The target was a Toprim domain-containing protein from a Candidatus Bathyarchaeota archaeon.

Target sequence: MNLKRDREQAIAELSLLLREAEETVDTVLVEGARDVEALKSLGYRGQIEVISRHEAHTTLAEKVAERGGTVLILSDFDREGKRINREMLLLLESMGVRVEADMRRRIGRLMATLGTRAVEDLDNIAGI

Starting nanobody, numbered sequentially along the chain: EVQLVESGGGQVETGGSLRLSCQASGSLDSIEFMAWFRQRPGKEREFVATIIFLNGEITYGSSVKGRFTISRDNAKSTVYLQMNSLKPEDTAVYYCYAKDEDDESWGQGTQVTVSS

This is the structural model for those sequences.
Amino acid sequence: MNLKRDREQAIAELSLLLREAEETVDTVLVEGARDVEALKSLGYRGQIEVISRHEAHTTLAEKVAERGGTVLILSDFDREGKRINREMLLLLESMGVRVEADMRRRIGRLMATLGTRAVEDLDNIAGI
Amino acid sequence: EVQLVESGGGQVETGGSLRLSCQASGSLDSIEFMAWFRQRPGKEREFVATIIFLNGEITYGSSVKGRFTISRDNAKSTVYLQMNSLKPEDTAVYYCYAKDEDDESWGQGTQVTVSS
């Protein structure tokens, strides 16, 4: 299989998913400022919130719940990022917030094709 | 799959207290969280309080914080909502909600009416 073609297709699919997220997701949660910059470099123009290490997850969840709508959790796809996703998912769902878990899974599969588990790497991988 | 039975609703005067109970069918061991929601007349259903069973985290809606307390009794498979300093704005149907890994369940709702 042509690895360059597979990578180019995965980058194109990721861009389409980010465009879909702009229409279907009200808030994207990421782990840090570099993740914000990576998503913005890929053209994502929607609302992004950072899961701060200095703020309790309950405080962030309360803010997001008051805003309402649908949330996409884009913590990294390594062990720690998956733990953060599980904790935030449970908390947000318990407060009645809709969480777009399928889109996270689809993005994770594309990131695996691109050889990364870190959201902040995406702008470099896409050649931006 | 989990059945939830709410009780404790009723009519009370402003400043009064009520305790709601939500009993789950079976053990709480598989439940990820239990929560209370309410629907006030003419409004959308809104979050009131939640308890995450894995780590014990508790969160309240901003309009009830400081007045309501959620708690659990594992031996009775029950979650409670203690409602103090009740206001006419708290008049609503209160719903218990539970989720485990596979399923979610809602109670039938219990009416709370706070008279002035």

All structures here were computed, and every verdict on binding comes from a prediction about the interface rather than a measurement.

The first trial changed A to W at position 35 of the binder's CDR1, and computed binding went down sharply. The alanine had only grazed the target's S94, and with tryptophan the nanobody had no reliable pose. There was probably too little room for a large double ring. The starting design remained the baseline.

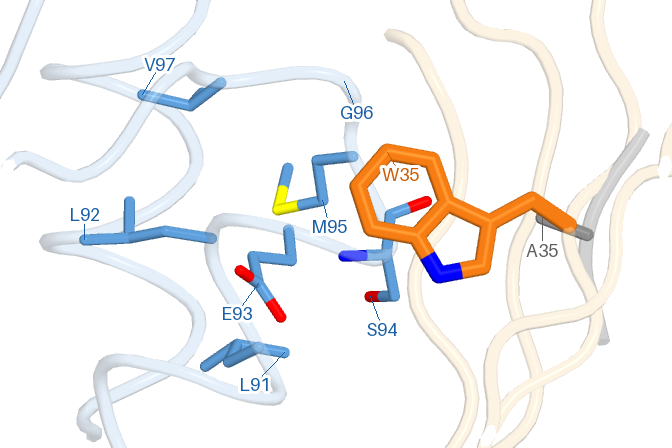
A to W at position 35, overlaid on the earlier pose near target residues E93, S94 and M95, with the old side chain gray, the new one orange and the target blue. In every panel, a dashed line is a polar contact in that particular model; some don't hold up in repeat predictions, and the text doesn't count them.

Trial 2 combined F to Y at position 33 in CDR1 with N to L at position 55 in CDR2. It ranked better and became the baseline. F33 had rested against the target's E93 and S94, while Y33 kept to S94. N55 had made no lasting contact, but L55 settled against E87, L90 and L91 on a target helix.

Nearby, the binder's I52 reached S94 and its L54 reached L90. Its T59 traded the target's E62 for T58, and its K99 lost a salt bridge to E93. Covering target leucines with another leucine is a plausible source of the gain, though the two changes share the credit.

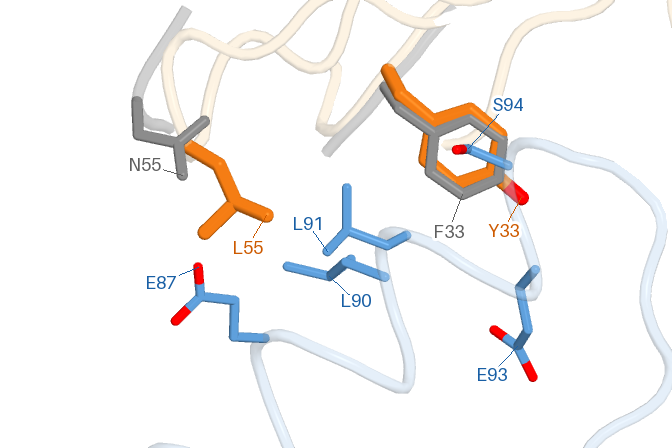
F to Y at position 33 and N to L at position 55, with target residues E87, L90, L91, E93 and S94.

Trial 3 tried Y to Q at position 33 and L to I at position 55. The pair was predicted to diminish binding greatly and was dropped. No dependable pose remained. Glutamine removed the ring that lay on the target's S94, and isoleucine, which branches closer to the backbone than leucine, may have fitted differently against L90 and L91. This trial could not separate the two.

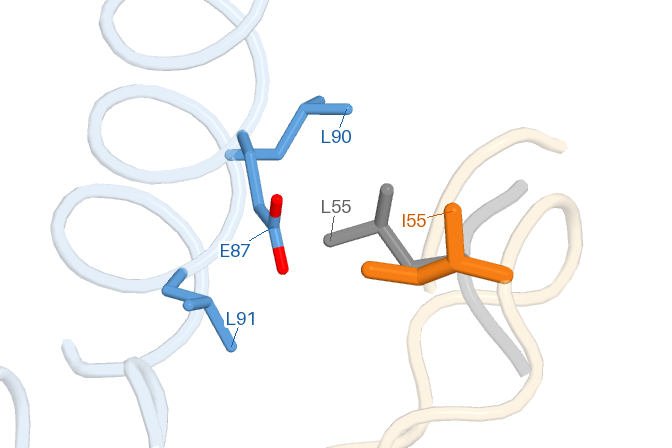
L to I at position 55, overlaid on the earlier pose beside target residues E87, L90 and L91.

In trial 4, L to P at position 55 came with T to E at position 59, both in CDR2. The variant ranked far worse, so the baseline stood. It could not be placed on the target with confidence. Proline restricts the backbone and lacks leucine's reach, while the glutamate replaced a threonine lying against the target's T58, close to the acidic E62. Either loop distortion or charge repulsion could have been responsible.

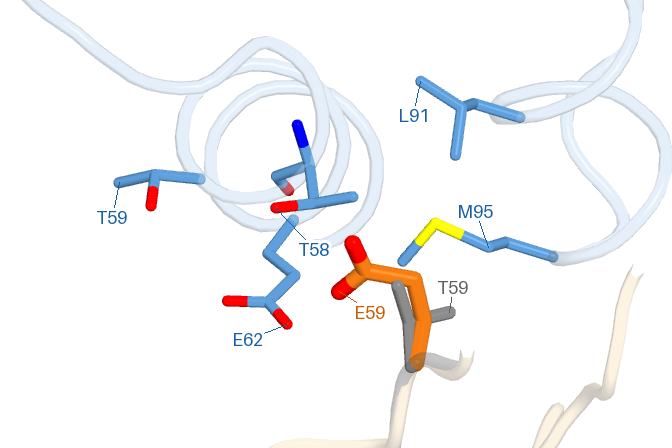
T to E at position 59, overlaid on the earlier pose near target residues T58, E62 and M95.

With E to A at position 57 of CDR2, trial 5 sent computed binding up and set a new baseline. E57 had leaned on the target's T58, but it also held a negative charge close to the target's E87. Alanine only brushed T58 and L91, and the binder's T59 regained its contact with E62. Removing the repulsion was apparently worth more than the packing it cost.

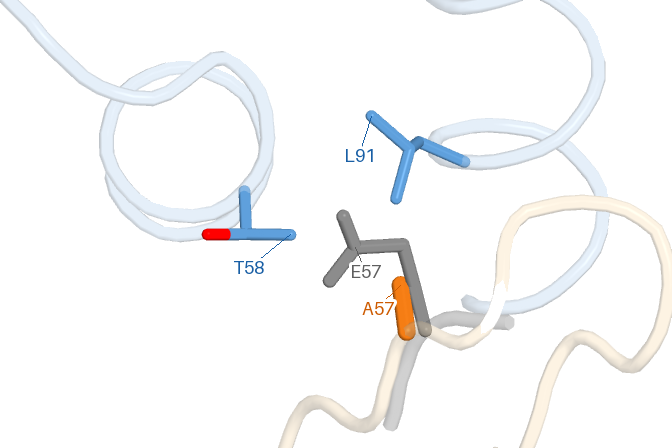
E to A at position 57, with target residues T58 and L91.

Trial 6 changed D to S at position 100 in CDR3. The ranking hardly moved, and the change was not kept. Neither residue made steady contact with the target, which suggests that removing an acid does little when it lies away from the interface.

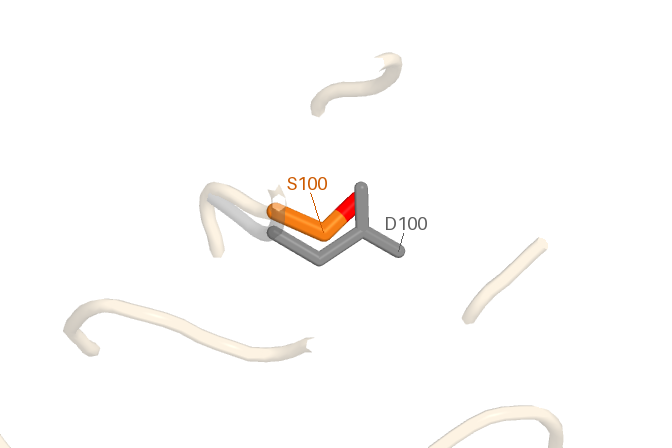
D to S at position 100, with no target residue near enough to be drawn.

Trial 7 made the change from Y to Q at position 33 on its own. Computed binding fell steeply, leaving the baseline as it was. Here Y33 had been lying against the target's L90 and S94, and without it no convincing pose emerged. A flexible, polar amide probably could not replace the broad face of a ring. This change may also have been enough to explain trial 3, so isoleucine at 55 remained an open question.

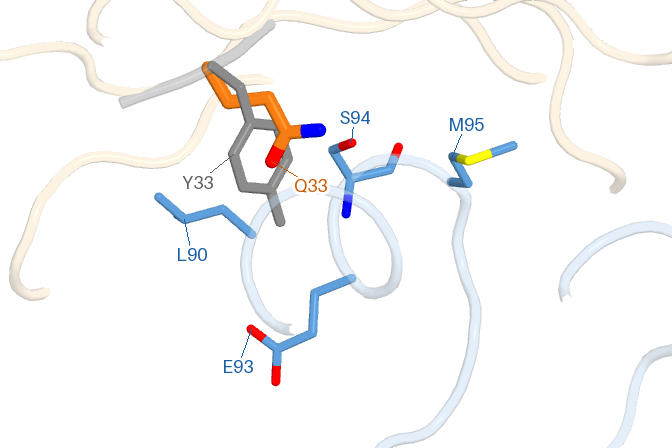
Y to Q at position 33, overlaid on the earlier pose near target residues L90, E93 and S94.

Y to W at position 33 followed in trial 8. It ranked much worse and was set aside. Tryptophan touched the target's E93 and S94, where tyrosine had touched L90 and S94. The binder's Y60 gained a backbone hydrogen bond to E62, but its E32 came off L90 and its T50 lost a hydrogen bond to S94. The bigger ring seems to have disturbed the fit around that serine.

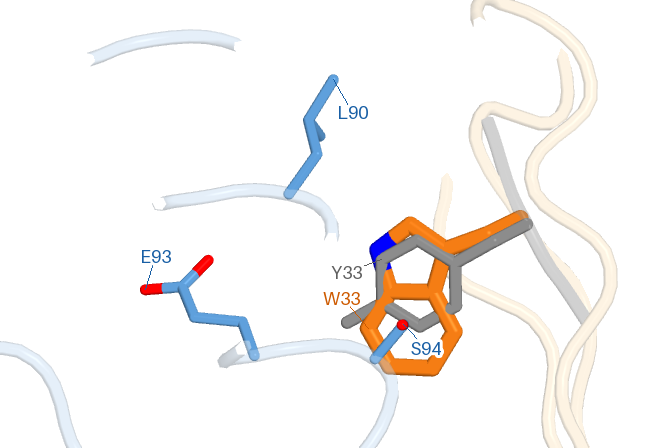
Y to W at position 33, with target residues L90, E93 and S94.

Trial 9 changed A to V at position 57, and computed binding stayed about level. Valine sat more firmly on the target's T58, while the binder's T59 lost touch with E62. These effects may have cancelled, with either small, uncharged residue avoiding the repulsion that glutamate had brought. Alanine stayed in the baseline.

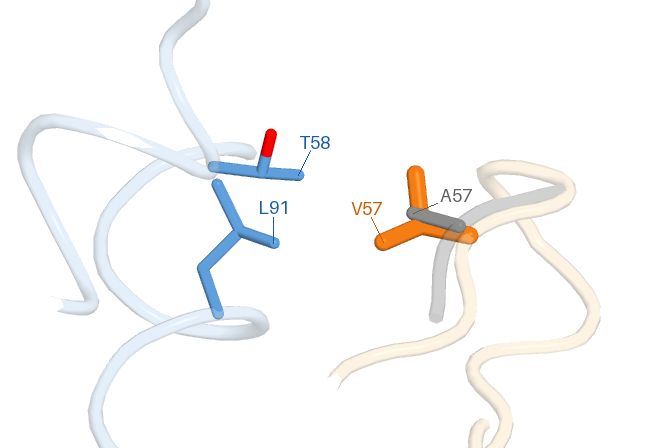
A to V at position 57, with target residues T58 and L91.

Trial 10 paired L to R at position 54 with A to K at position 57, both in CDR2. This was predicted to diminish binding severely, and neither change was kept. L54 had covered the target's L90, A57 had sat lightly by T58 and L91, and the variant had no trustworthy pose. A positive charge might seem a good match for the nearby E87, but long, charged side chains may be costly to bury beside leucines. The blame could not be assigned to either one.

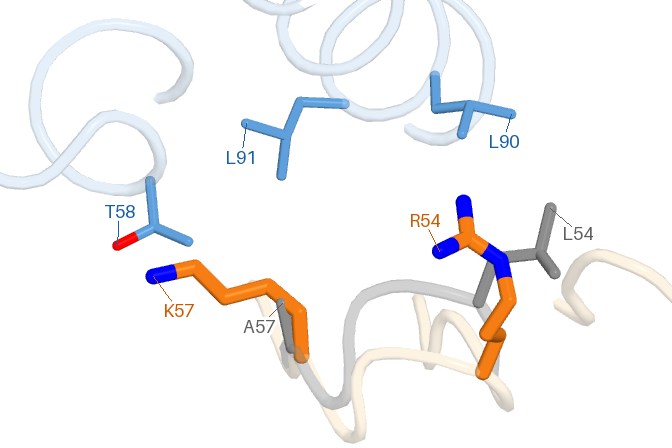
L to R at position 54 and A to K at position 57, overlaid on the earlier pose near target residues T58, L90 and L91.

Trial 11 brought I to V at position 52 and G to D at position 56, again in CDR2. The pair was predicted to boost binding and became the baseline. I52 had pressed against the target's L91 and S94, whereas the shorter valine only skimmed L90, L91 and S94. Position 56 had no steady contact before or after.

In the binder's framework, Y60 gained a backbone hydrogen bond to the target's E62, and K65 came to rest against the same residue. A smaller side chain at 52 may have let the nanobody settle differently, or aspartate may have shaped the loop.

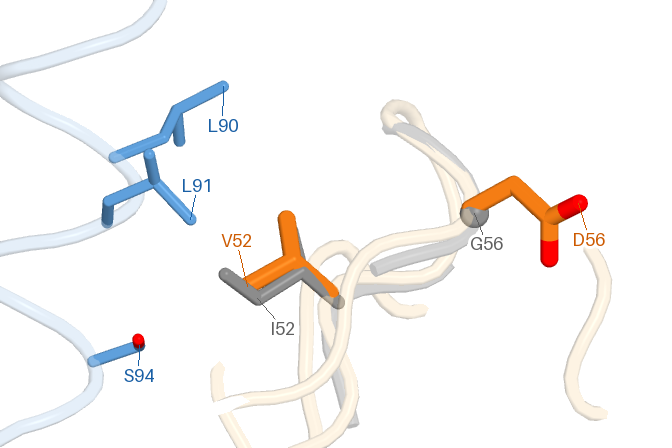
I to V at position 52 and G to D at position 56, with target residues L90, L91 and S94.

In trial 12, the CDR1 changes S to D at position 30 and E to L at position 32 left the ranking essentially unchanged and were not adopted. Position 30 had no stable contact in either form. E32 had only grazed the target's R86 and L90, and L32 merely grazed L90. Both positions seemed too peripheral in this pose to matter much.

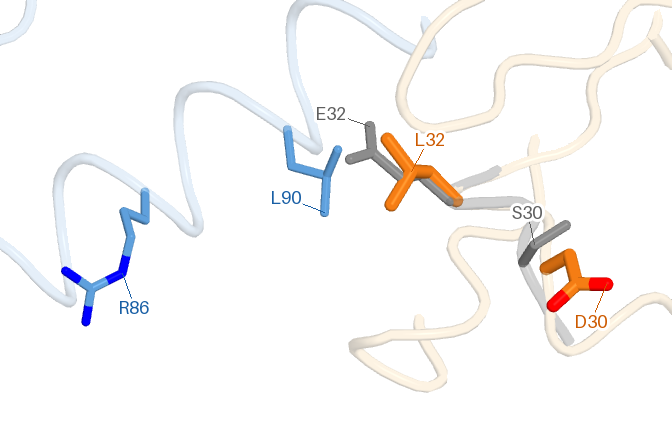
E to L at position 32 and S to D at position 30, with target residues R86 and L90.

Trial 13 restored two starting residues, with Y to F at position 33 and V to I at position 52. Computed binding went down, and the baseline held. F33 touched the target's E93 as well as S94, I52 lay firmly against L90, L91 and S94, and the binder's K99 recovered its salt bridge to E93. However, the binder's Y60 lost its hydrogen bond to E62, and K65 no longer packed there. The E62 side of the site may have mattered more than E93, though neither reversal was tested alone.

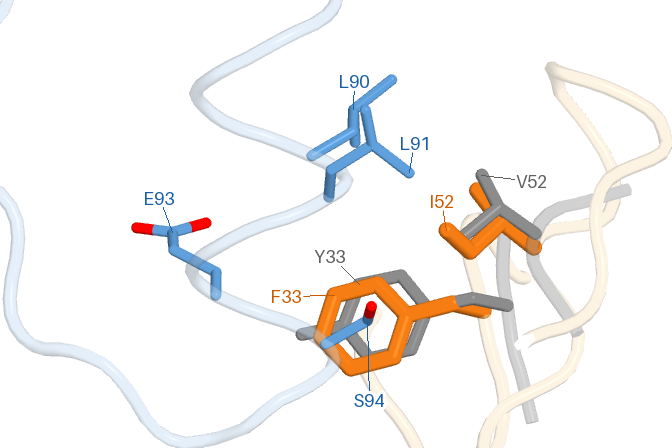
Y to F at position 33 and V to I at position 52, with target residues L90, L91, E93 and S94.

Trial 14 tested Y to W at position 33 again, now alongside V52 and D56. It ranked worse and was discarded. As in trial 8, tryptophan reached the target's E93 while the binder's T50 lost its hydrogen bond to S94. The repeat supported the idea that this ring was too large for the local fit.

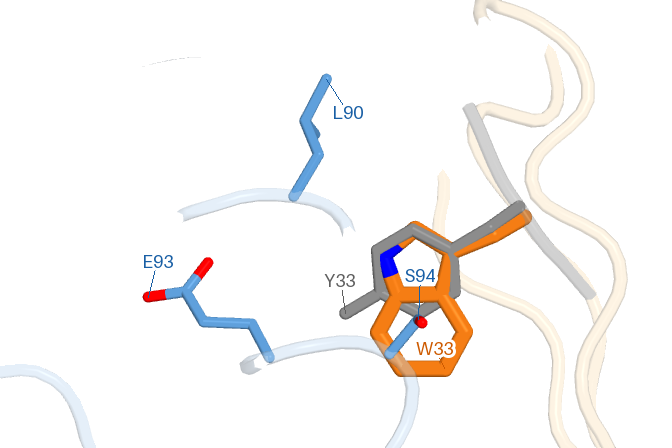
Y to W at position 33, beside target residues L90, E93 and S94.

Trial 15 combined V to A at position 52 with A to K at position 57. Computed binding dropped heavily, and the baseline was retained. Both original residues had lightly touched the target's L91, and the variant had no credible pose. Alanine may have left a gap over that helix, or lysine may have crowded T58 and L91. Lysine at 57 had now appeared in two variants that lost their pose, but never as the only change.

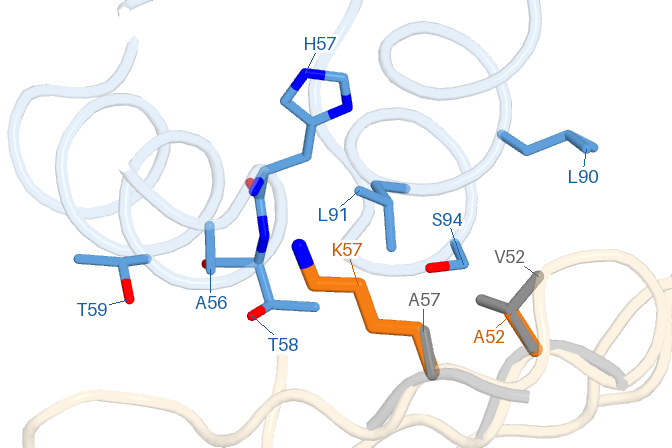
A to K at position 57 and V to A at position 52, overlaid on the earlier pose near target residues T58, L90, L91 and S94.

The best design overall came from trial 11. It carried Y33, V52, L55, D56 and A57, ranked far better than the start, and had a confidently predicted interface.

Final sequence: EVQLVESGGGQVETGGSLRLSCQASGSLDSIEYMAWFRQRPGKEREFVATIVFLLDAITYGSSVKGRFTISRDNAKSTVYLQMNSLKPEDTAVYYCYAKDEDDESWGQGTQVTVSS

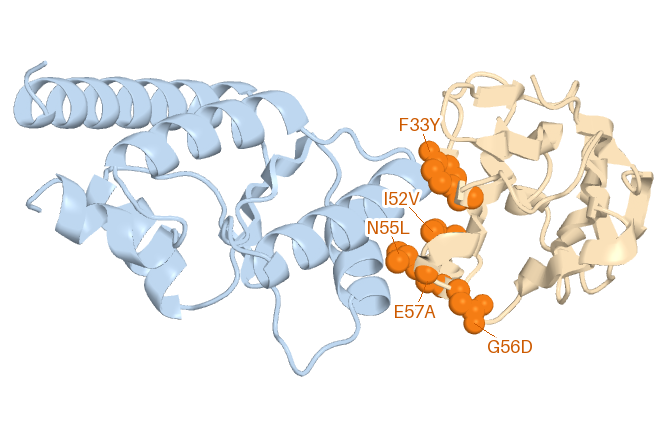
The whole final complex, with the target pale blue, the binder pale orange and the side chains that differ from the start as orange spheres.

For this target, the predictions favor a binder that covers the largely hydrophobic surface around L90, L91, S94 and M95. On the nanobody, that means tyrosine at 33 against S94, T50 hydrogen bonding to the same serine, and leucine at 55 over E87, L90 and L91. The framework rings F37 and F47 cover M95, with F37 also reaching G96. Beside this patch, the binder's T59 lies against T58, E62 and M95, while polar partners meet the target's acids: the Y60 backbone and K65 at E62, and S62 at E66.

The predictions also favor a small, uncharged residue at binder position 57, and valine at 52 together with aspartate at 56. They argue against tryptophan at 33 or 35, glutamine at 33, and an acid at 57 near the target's E87. Proline at 55, glutamate at 59, alanine at 52 and long basic residues at 54 or 57 deserve caution, although each was seen only alongside another change.